# Fitting a nanobody to pathogenesis-related protein 1

A site made mostly of loops poses a mixed chemical problem. Its charges, amides and exposed backbone need new partners when a binder displaces their water, while its aromatic and aliphatic groups offer surfaces to bury. Here such a site lies on bacterial pathogenesis-related protein 1, and the binder is a nanobody. All structures and outcomes come from computation, with nothing measured in a laboratory.

Target sequence: MKPSVLSILAFLLSASMASYAANREPKDMAGHMIRAHNQIRKSLDLEGLTWSEPIAAYARQWAKHLATRGGCAMKHRPRTGKYAQRYGENIYWASPTRWSDGRREVQSIDPGVPVKRWADEAANYDYPTNTCDPGKVCGHYTQVVWRNSKQLGCAMALCPNKGQIWVCNYDPPGNYIGEKPY

Starting nanobody: QVQLVESGGGLVQAGDSLRLACAASGITFSDYNMGWFRQAPGKEREYIARITPGDGRAYYADSVKGRYTISRDNAKNTAYLQMNSLKPEDTANYYCAADTFGFGSGYRIEYLYWGQGTQVTVSS

Predicted starting complex, target first:
């Protein structure tokens, strides 16, 4: 009886985590993404972004492609062809949770996490010279705070290996060479 | 085969005007951002101006605002850079560039196609 009860409880806990992971995208993706972006943009006195469901569908197409045919790796849309880039683009990848018994599970990640990760690049960015610290990356931050970007759409896709890909797209795009974000 | 060919460079005096042209072939020109850059001897290439496809919105580097105007004529597959009130500091090789979209998770959008350049020399 005790081993059977423990097995039932472990099964129920596993089912709960599996059920949560099977929900694909977090509830209110749009609201969370807009709040996270617009908190940062407001701190720089920038106009807030608005959500675009067509742009979110565009982001979802690429996220699904990366998750299924792209090896669950962060790769930007190519310059030409079927998936050619039309908007600005930020990508985030998260590995599976790995348990000591070898199980893998999809991490529960709030939409604010990718946005914070992108915005943290501000520490590497020197606005007066419009430069990034040597060997660092700043382009995710500069796109988040790109003044002339007006609309945002984001999506997430689960990978077969229990990793996940997050994609946000921005219209108009930012990050043109030589131009400051704001 | 895509080609961008700049023209209109030359030797002028300070205060003069010049108009550069960039003739494009091998692309659907109306779908491309067109940009102008310059490079003086011993210096890094400098962004000058960009004009968007569609609405034709223009953007300028601070160093040339108010003196330069970028434009495009989609019927002629040509972008232009009108340069007024030229200074000796404007002396450089001027390049046009074309790209369907700016893209980068880095800091830079790499333009897909580049011209060979046209020399502008401004004497005092």
């Amino acid at each position: 009886m005790k081993p059977s009860v423990l097995s039932i409880l472990a099964f129920l806990l596993s089912a709960s985590m599996a059920s949560y992971a099977a929900n694909r995208e977090p509830k209110d993706m749009a609201g969370h993404m807009i709040r996270a972006h617009n908190q940062i943009r407001k701190s720089l006195d920038l106009e807030g972004l608005t959500w675009s469901e067509p742009i979110a569908a565009y982001a979802r197409q690429w996220a699904k492609h990366l998750a299924t045919r792209g090896g669950c790796a962060m790769k930007h849309r190519p310059r030409t062809g079927k998936y050619a880039q039309r908007y600005g683009e930020n990508i985030y990848w998260a590995s599976p949770t790995r348990w000591s018994d070898g199980r893998r599970e999809v991490q529960s990640i709030d939409p604010g996490v990718p946005v914070k990760r992108w915005a943290d690049e501000a520490a590497n960015y020197d606005y007066p010279t419009n430069t990034c610290d040597p060997g660092k990356v700043c382009g995710h931050y500069t796109q988040v705070v790109w003044r002339n970007s007006k609309q945002l759409g984001c999506a997430m896709a689960l990978c077969p290996n229990k990793g996940q890909i997050w994609v946000c797209n921005y219209d108009p795009p930012g990050n043109y060479i030589g131009e400051k974000p704001y | 085969q895509v080609q961008l060919v700049e023209s209109g460079g030359g030797l002028v005096q300070a205060g003069d005007s010049l108009r550069l042209a960039c003739a494009a072939s091998g692309i659907t020109f109306s779908d491309y951002n067109m940009g102008w850059f310059r490079q003086a001897p011993g210096k890094e290439r400098e962004y000058i101006a960009r004009i968007t496809p569609g609405d034709g919105r223009a953007y300028y580097a601070d160093s040339v605002k108010g003196r330069y105007t970028i434009s495009r004529d989609n019927a002629k597959n040509t972008a232009y850079l009108q340069m007024n009130s030229l200074k000796p500091e404007d002396t450089a090789n001027y390049y046009c560039a074309a790209d369907t979209f700016g893209f980068g998770s880095g800091y830079r959008i790499e333009y897909l196609y580049w011209g060979q350049g046209t020399q502008v020399t401004v004497s005092s």

Numbering runs sequentially along each chain rather than following an antibody scheme. At the start, the binder's CDR3 loop lies against target H76, R79 and Q85, while CDR1, CDR2 and framework residues meet the target stretch from Y176 to E179. Each round modifies the best design so far and is judged against it.

## Round 1: F103G/I109R

The CDR3 pair F103G/I109R is computed to be favorable. Binder F103 rested against target H76, R79 and Q85, whereas glycine only grazes Q85, G174 and N175. Binder I109 made little contact, but the longer arginine hydrogen-bonds to target Q85, despite approaching the positive R79. The new bond or a more flexible loop may be responsible. Both substitutions are kept.

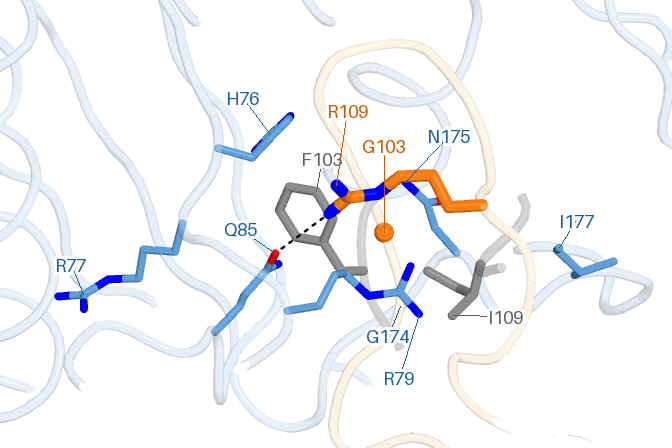
F103G/I109R near target H76, R79 and Q85, with old side chains gray, new ones orange and target residues blue. Here and below, any dashes link polar atoms that lie close in one sampled model; the text follows the consensus of the predictions, so the two can differ.

## Round 2: E110P

With E110P in CDR3, predicted binding is stronger. Proline keeps the backbone hydrogen bond to target R79 and gives up the glutamate's contact with target I177, against which binder framework F37 now settles again. Proline restricts backbone rotation, so it may hold the loop in a suitable shape. It is carried forward.

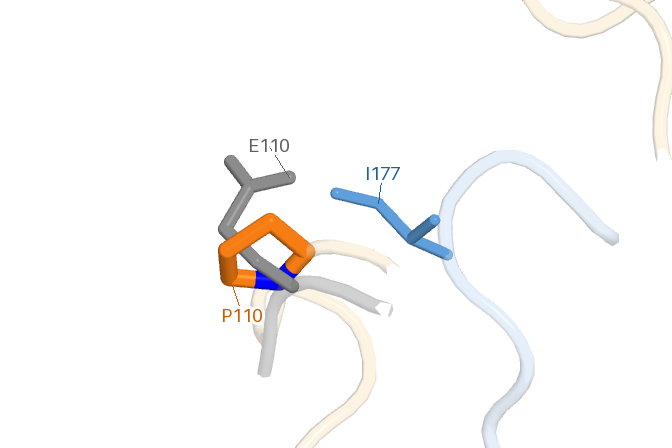
E110P beside target I177.

## Round 3: Y59R/G103I

Y59R/G103I is predicted to destabilize the complex greatly. In CDR2, Y59 lay against target N148, while arginine scarcely reaches N148 or E179. Binder I103 adds bulk but only brushes target R79, Q85, G174 and N175. Lost aromatic packing and reduced loop freedom could each contribute, and neither substitution is kept.

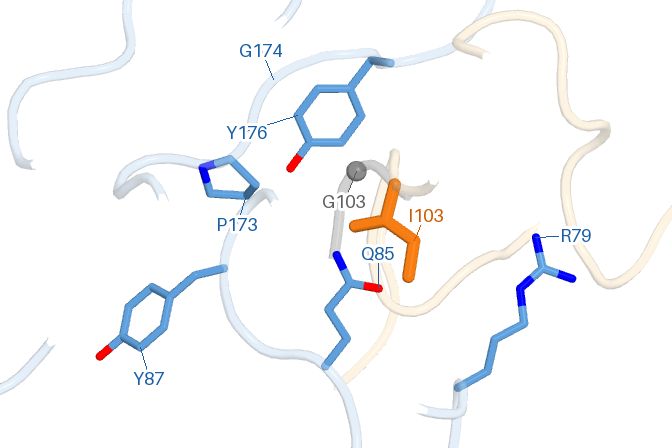
G103I among target R79, Q85, G174 and Y176.

## Round 4: N33F/G103P

Predicted binding is far weaker with N33F/G103P. In CDR1, N33 both touched and hydrogen-bonded to target Y176, while binder G103 skimmed target G174 and N175. The variant cannot be placed reliably, so any explanation rests on chemistry: a phenyl ring cannot replace the amide's hydrogen bond, and proline forbids many backbone shapes open to glycine. The pair is discarded.

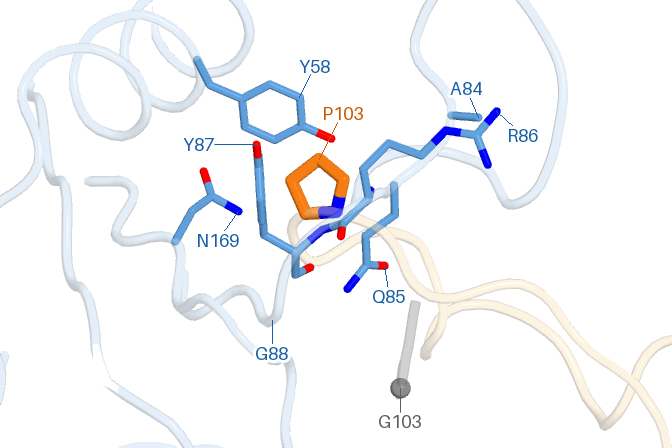
G103P laid onto the earlier design's pose, near target Q85, R86 and Y87.

## Round 5: F101R/S105T

F101R/S105T, in CDR3, is predicted to stabilize the complex greatly. Binder position 101 exchanges packing against target R86 for a backbone hydrogen bond to Y176. Binder T105 retains the serine's contact with target H76 and adds a backbone hydrogen bond to N175.

Between them, binder G102 and G104 gain backbone hydrogen bonds to target Q85. Because the new bonds use the binder's main chain, the whole segment appears to have reseated, though neither substitution can take sole credit. Both join the best design so far.

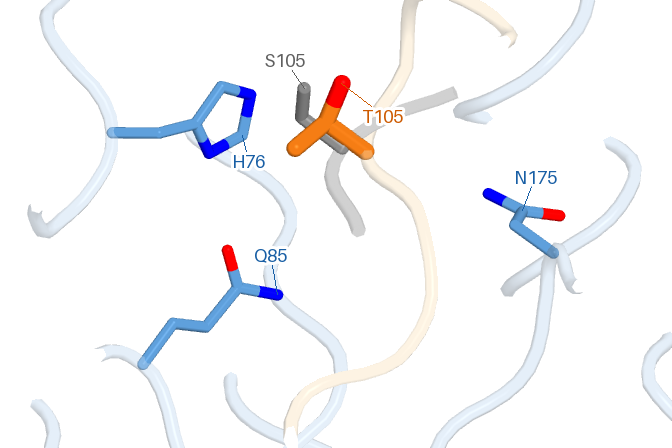
S105T with target H76, Q85 and N175.

## Round 6: G104I

G104I is computed to be unfavorable. The backbone of this CDR3 glycine hydrogen-bonded to target Q85 and G174; isoleucine loses those bonds and only skims G174 and N175. A branched side chain probably prevents the close approach or the backbone angles they require. Glycine stays.

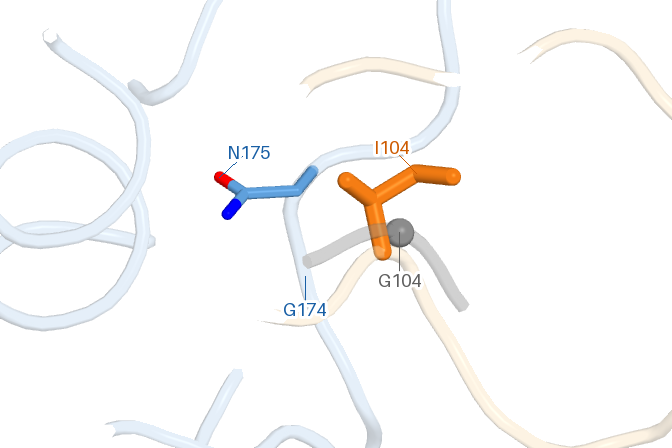
G104I beside target G174 and N175.

## Round 7: Y59R/Y111F

With Y59R/Y111F, predicted binding is weaker. Binder R59 again forfeits the tyrosine's packing against target N148. In CDR3, the ring at 111 loses its hydroxyl and shifts from target I177 to Y176. A new salt bridge between binder R101 and target D171 does not compensate, and the pair is dropped. This repeated setback casts suspicion on Y59R without isolating it.

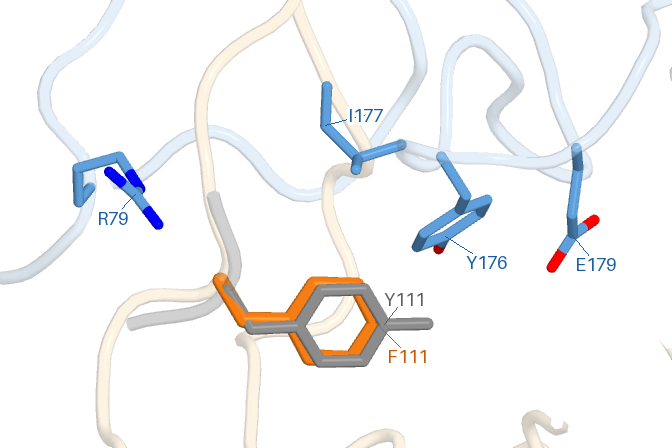
Y111F near target R79, Y176 and I177.

## Round 8: R108F/Y111Q

The CDR3 pair R108F/Y111Q is computed to be strongly unfavorable. Binder R108 hydrogen-bonded to target N130, whereas phenylalanine nestles among T142, W146, N175, Y176 and I177. Meanwhile, binder Q111 has only glancing contact with target R79 and with I177, where the tyrosine packed, and binder N33 loses its hydrogen bond to target Y176. The new packing apparently cannot repay these losses, so neither change is retained.

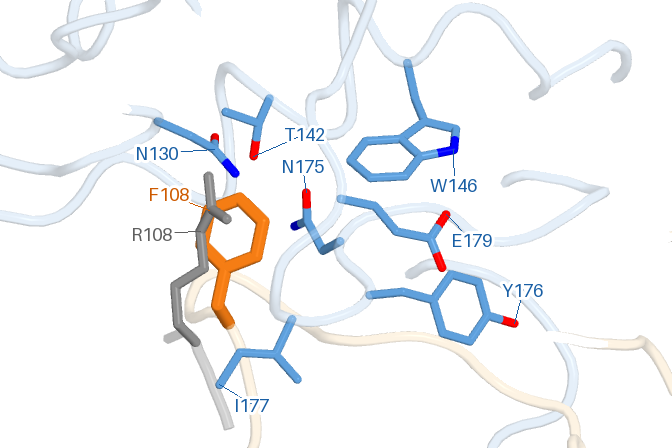
R108F among target N130, T142, W146 and Y176.

## Round 9: T105N/R109D

T105N/R109D is predicted to destabilize the complex. Binder N105 preserves the threonine's contacts and adds a hydrogen bond to target Q85. Aspartate at binder position 109 removes a positive charge near target R79, but forms no salt bridge and merely grazes I177. The arginine's packing against R79 disappears, as does the bond from binder R108 to target N130. Reach may matter more than charge at 109, although the paired change leaves this uncertain. Both are set aside.

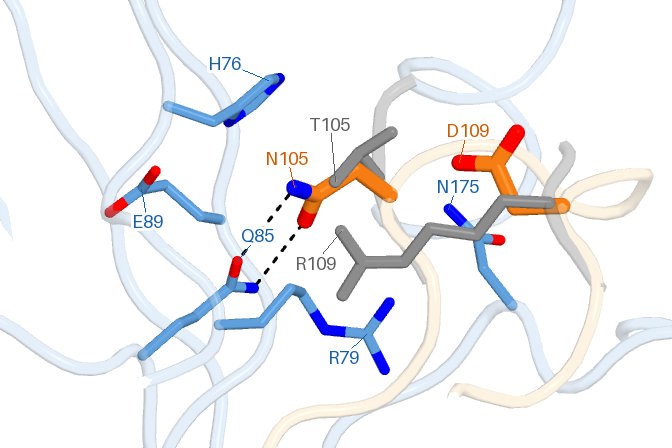
T105N/R109D with target H76, R79, Q85 and N175.

## Round 10: R50S/Y111D

Predicted binding falls sharply with R50S/Y111D. In CDR2, R50 lay against target Y176 and formed a salt bridge with E179, while binder Y111 covered target I177. No dependable pose emerges for the variant. Serine is probably too short to replace arginine and lacks its charge, and aspartate is a poor partner for a hydrophobic side chain. Neither is adopted.

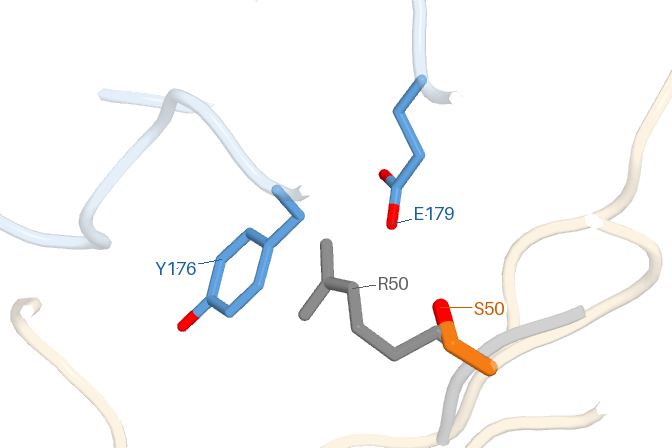
R50S superimposed on the earlier design's pose, with target Y176 and E179.

## Round 11: R50I/P110Y

R50I/P110Y is computed to be highly unfavorable. Isoleucine offers hydrocarbon surface but cannot reproduce the salt bridge from binder R50 to target E179. Tyrosine removes the constraint of binder P110, whose backbone bonded to target R79. Either change could matter, but the variant's placement is too uncertain to reveal new contacts. The best design so far stands.

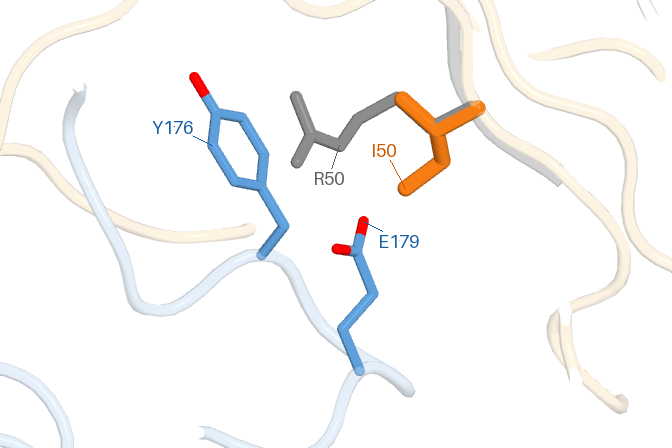
R50I placed on the earlier design's pose, beside target Y176 and E179.

## Round 12: R101Y

R101Y leaves predicted binding essentially unchanged. Tyrosine keeps this CDR3 position's backbone hydrogen bond to target Y176, bonds to D171 and rests against P173. Elsewhere, binder G102 loses its bond to the backbone of target Q85, and binder R108 trades its bond to target N130 for packing against N175. Gains and losses seem to cancel, suggesting that positive charge is not essential at 101. Arginine remains.

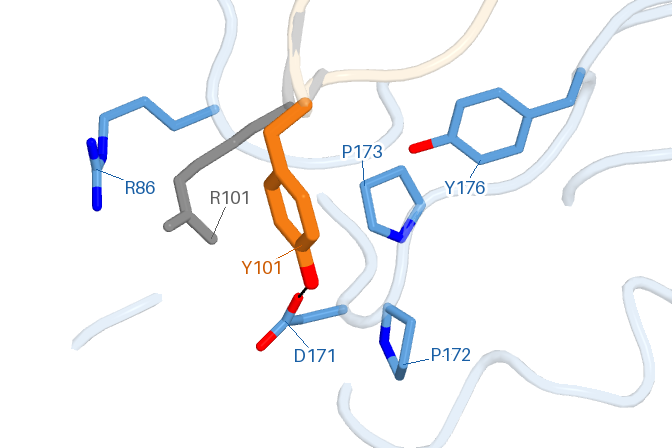
R101Y near target D171, P173 and Y176.

## Round 13: G104R

G104R is predicted to destabilize the complex severely. The glycine's backbone bonds to target Q85 and G174 vanish, and the new arginine sits near the positive target R79. The disturbance spreads: binder R101 approaches target R86, another like charge, while binder T105 loses its bond to target N175 and binder Y107 leaves target V137. As with isoleucine, bulk probably unseats the loop, and repulsion may explain the larger penalty. Glycine is retained.

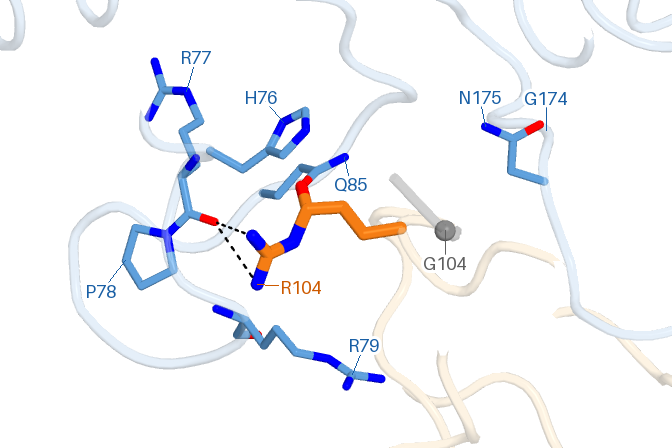
G104R among target R79, Q85, G174 and N175.

## Round 14: R50N/L112G

With R50N/L112G, predicted binding is much weaker. Asparagine lacks the length and charge with which binder R50 engaged target Y176 and E179, and glycine removes the CDR3 leucine side chain that leaned on target R79. These are plausible causes only, since the variant has no trustworthy pose. The pair is rejected.

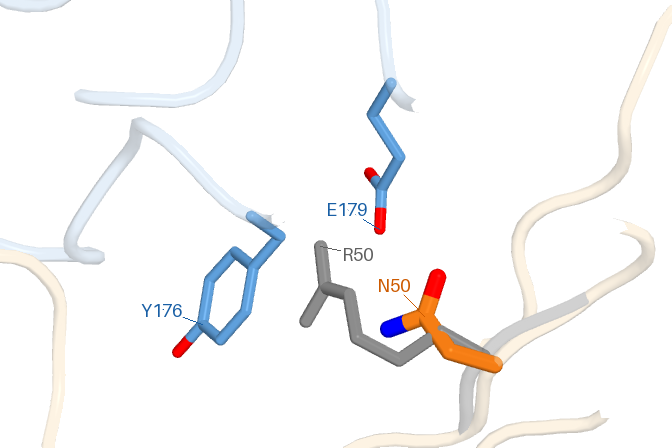
R50N overlaid on the earlier design's pose, with target Y176 and E179.

## Round 15: G102Y

G102Y is computed to be very unfavorable. This CDR3 glycine bonded through its backbone to target Q85; tyrosine instead lies against Q85 and R86 and hydrogen-bonds to R86. Binder G106 gains a backbone bond to target E89, and binder R108 gains contacts with target N175 and Y176. The lost Q85 bonds may matter, but the contacts alone do not explain so large a penalty. Tyrosine is not kept.

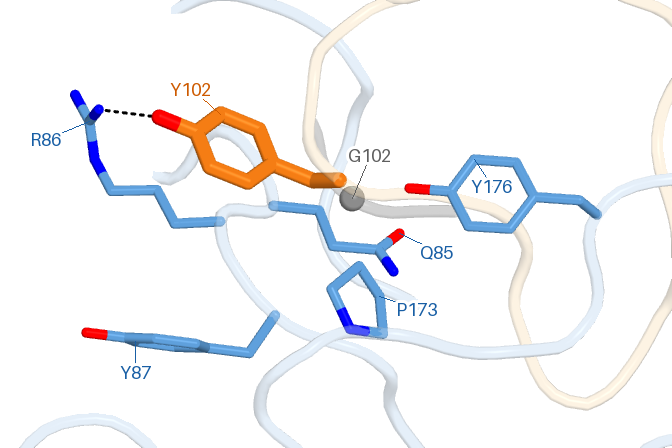
G102Y beside target Q85, R86 and Y87.

## The resulting design: F101R/F103G/S105T/I109R/E110P

The overall best design comes from round 5 and includes the substitutions of rounds 1 and 2, all in CDR3. Its predicted binding is far stronger than that of the start, and its interface is modelled with confidence.

Final nanobody: QVQLVESGGGLVQAGDSLRLACAASGITFSDYNMGWFRQAPGKEREYIARITPGDGRAYYADSVKGRYTISRDNAKNTAYLQMNSLKPEDTANYYCAADTRGGGTGYRRPYLYWGQGTQVTVSS

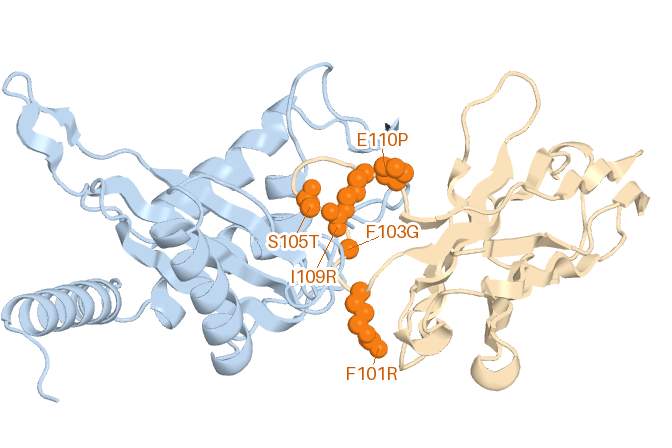
The whole final complex, with the target pale blue, the binder pale orange and side chains that differ from the start as orange spheres.

## What this target wants from a binder

The predictions favor a CDR3 that lays its backbone along target Q85 and G174 to Y176. The clearest evidence, from single substitutions, supports glycine at binder positions 102 and 104 and proline over glutamate at 110. Glycine at 103, threonine at 105 and arginine at 109 are favored too, though only through paired changes. Position 101 accepts arginine or tyrosine.

Around this loop, the favored design holds target Y176 with binder N33 and R50, whose long, positive side chain also pairs with target E179. Every variant lacking R50 fares far worse, although each carries another substitution. Binder aromatics F37 and Y111 cover target I177, and binder Y59 covers target N148. Target R79 is met by the negative charge of binder D99 and by packing from binder R109 and L112.

The predictions argue against adding bulk at binder positions 102 to 104, shortening R50 or replacing Y59 and Y111 with nonaromatic polar residues. They also caution against accepting new side-chain contacts at the cost of the loop's close backbone fit.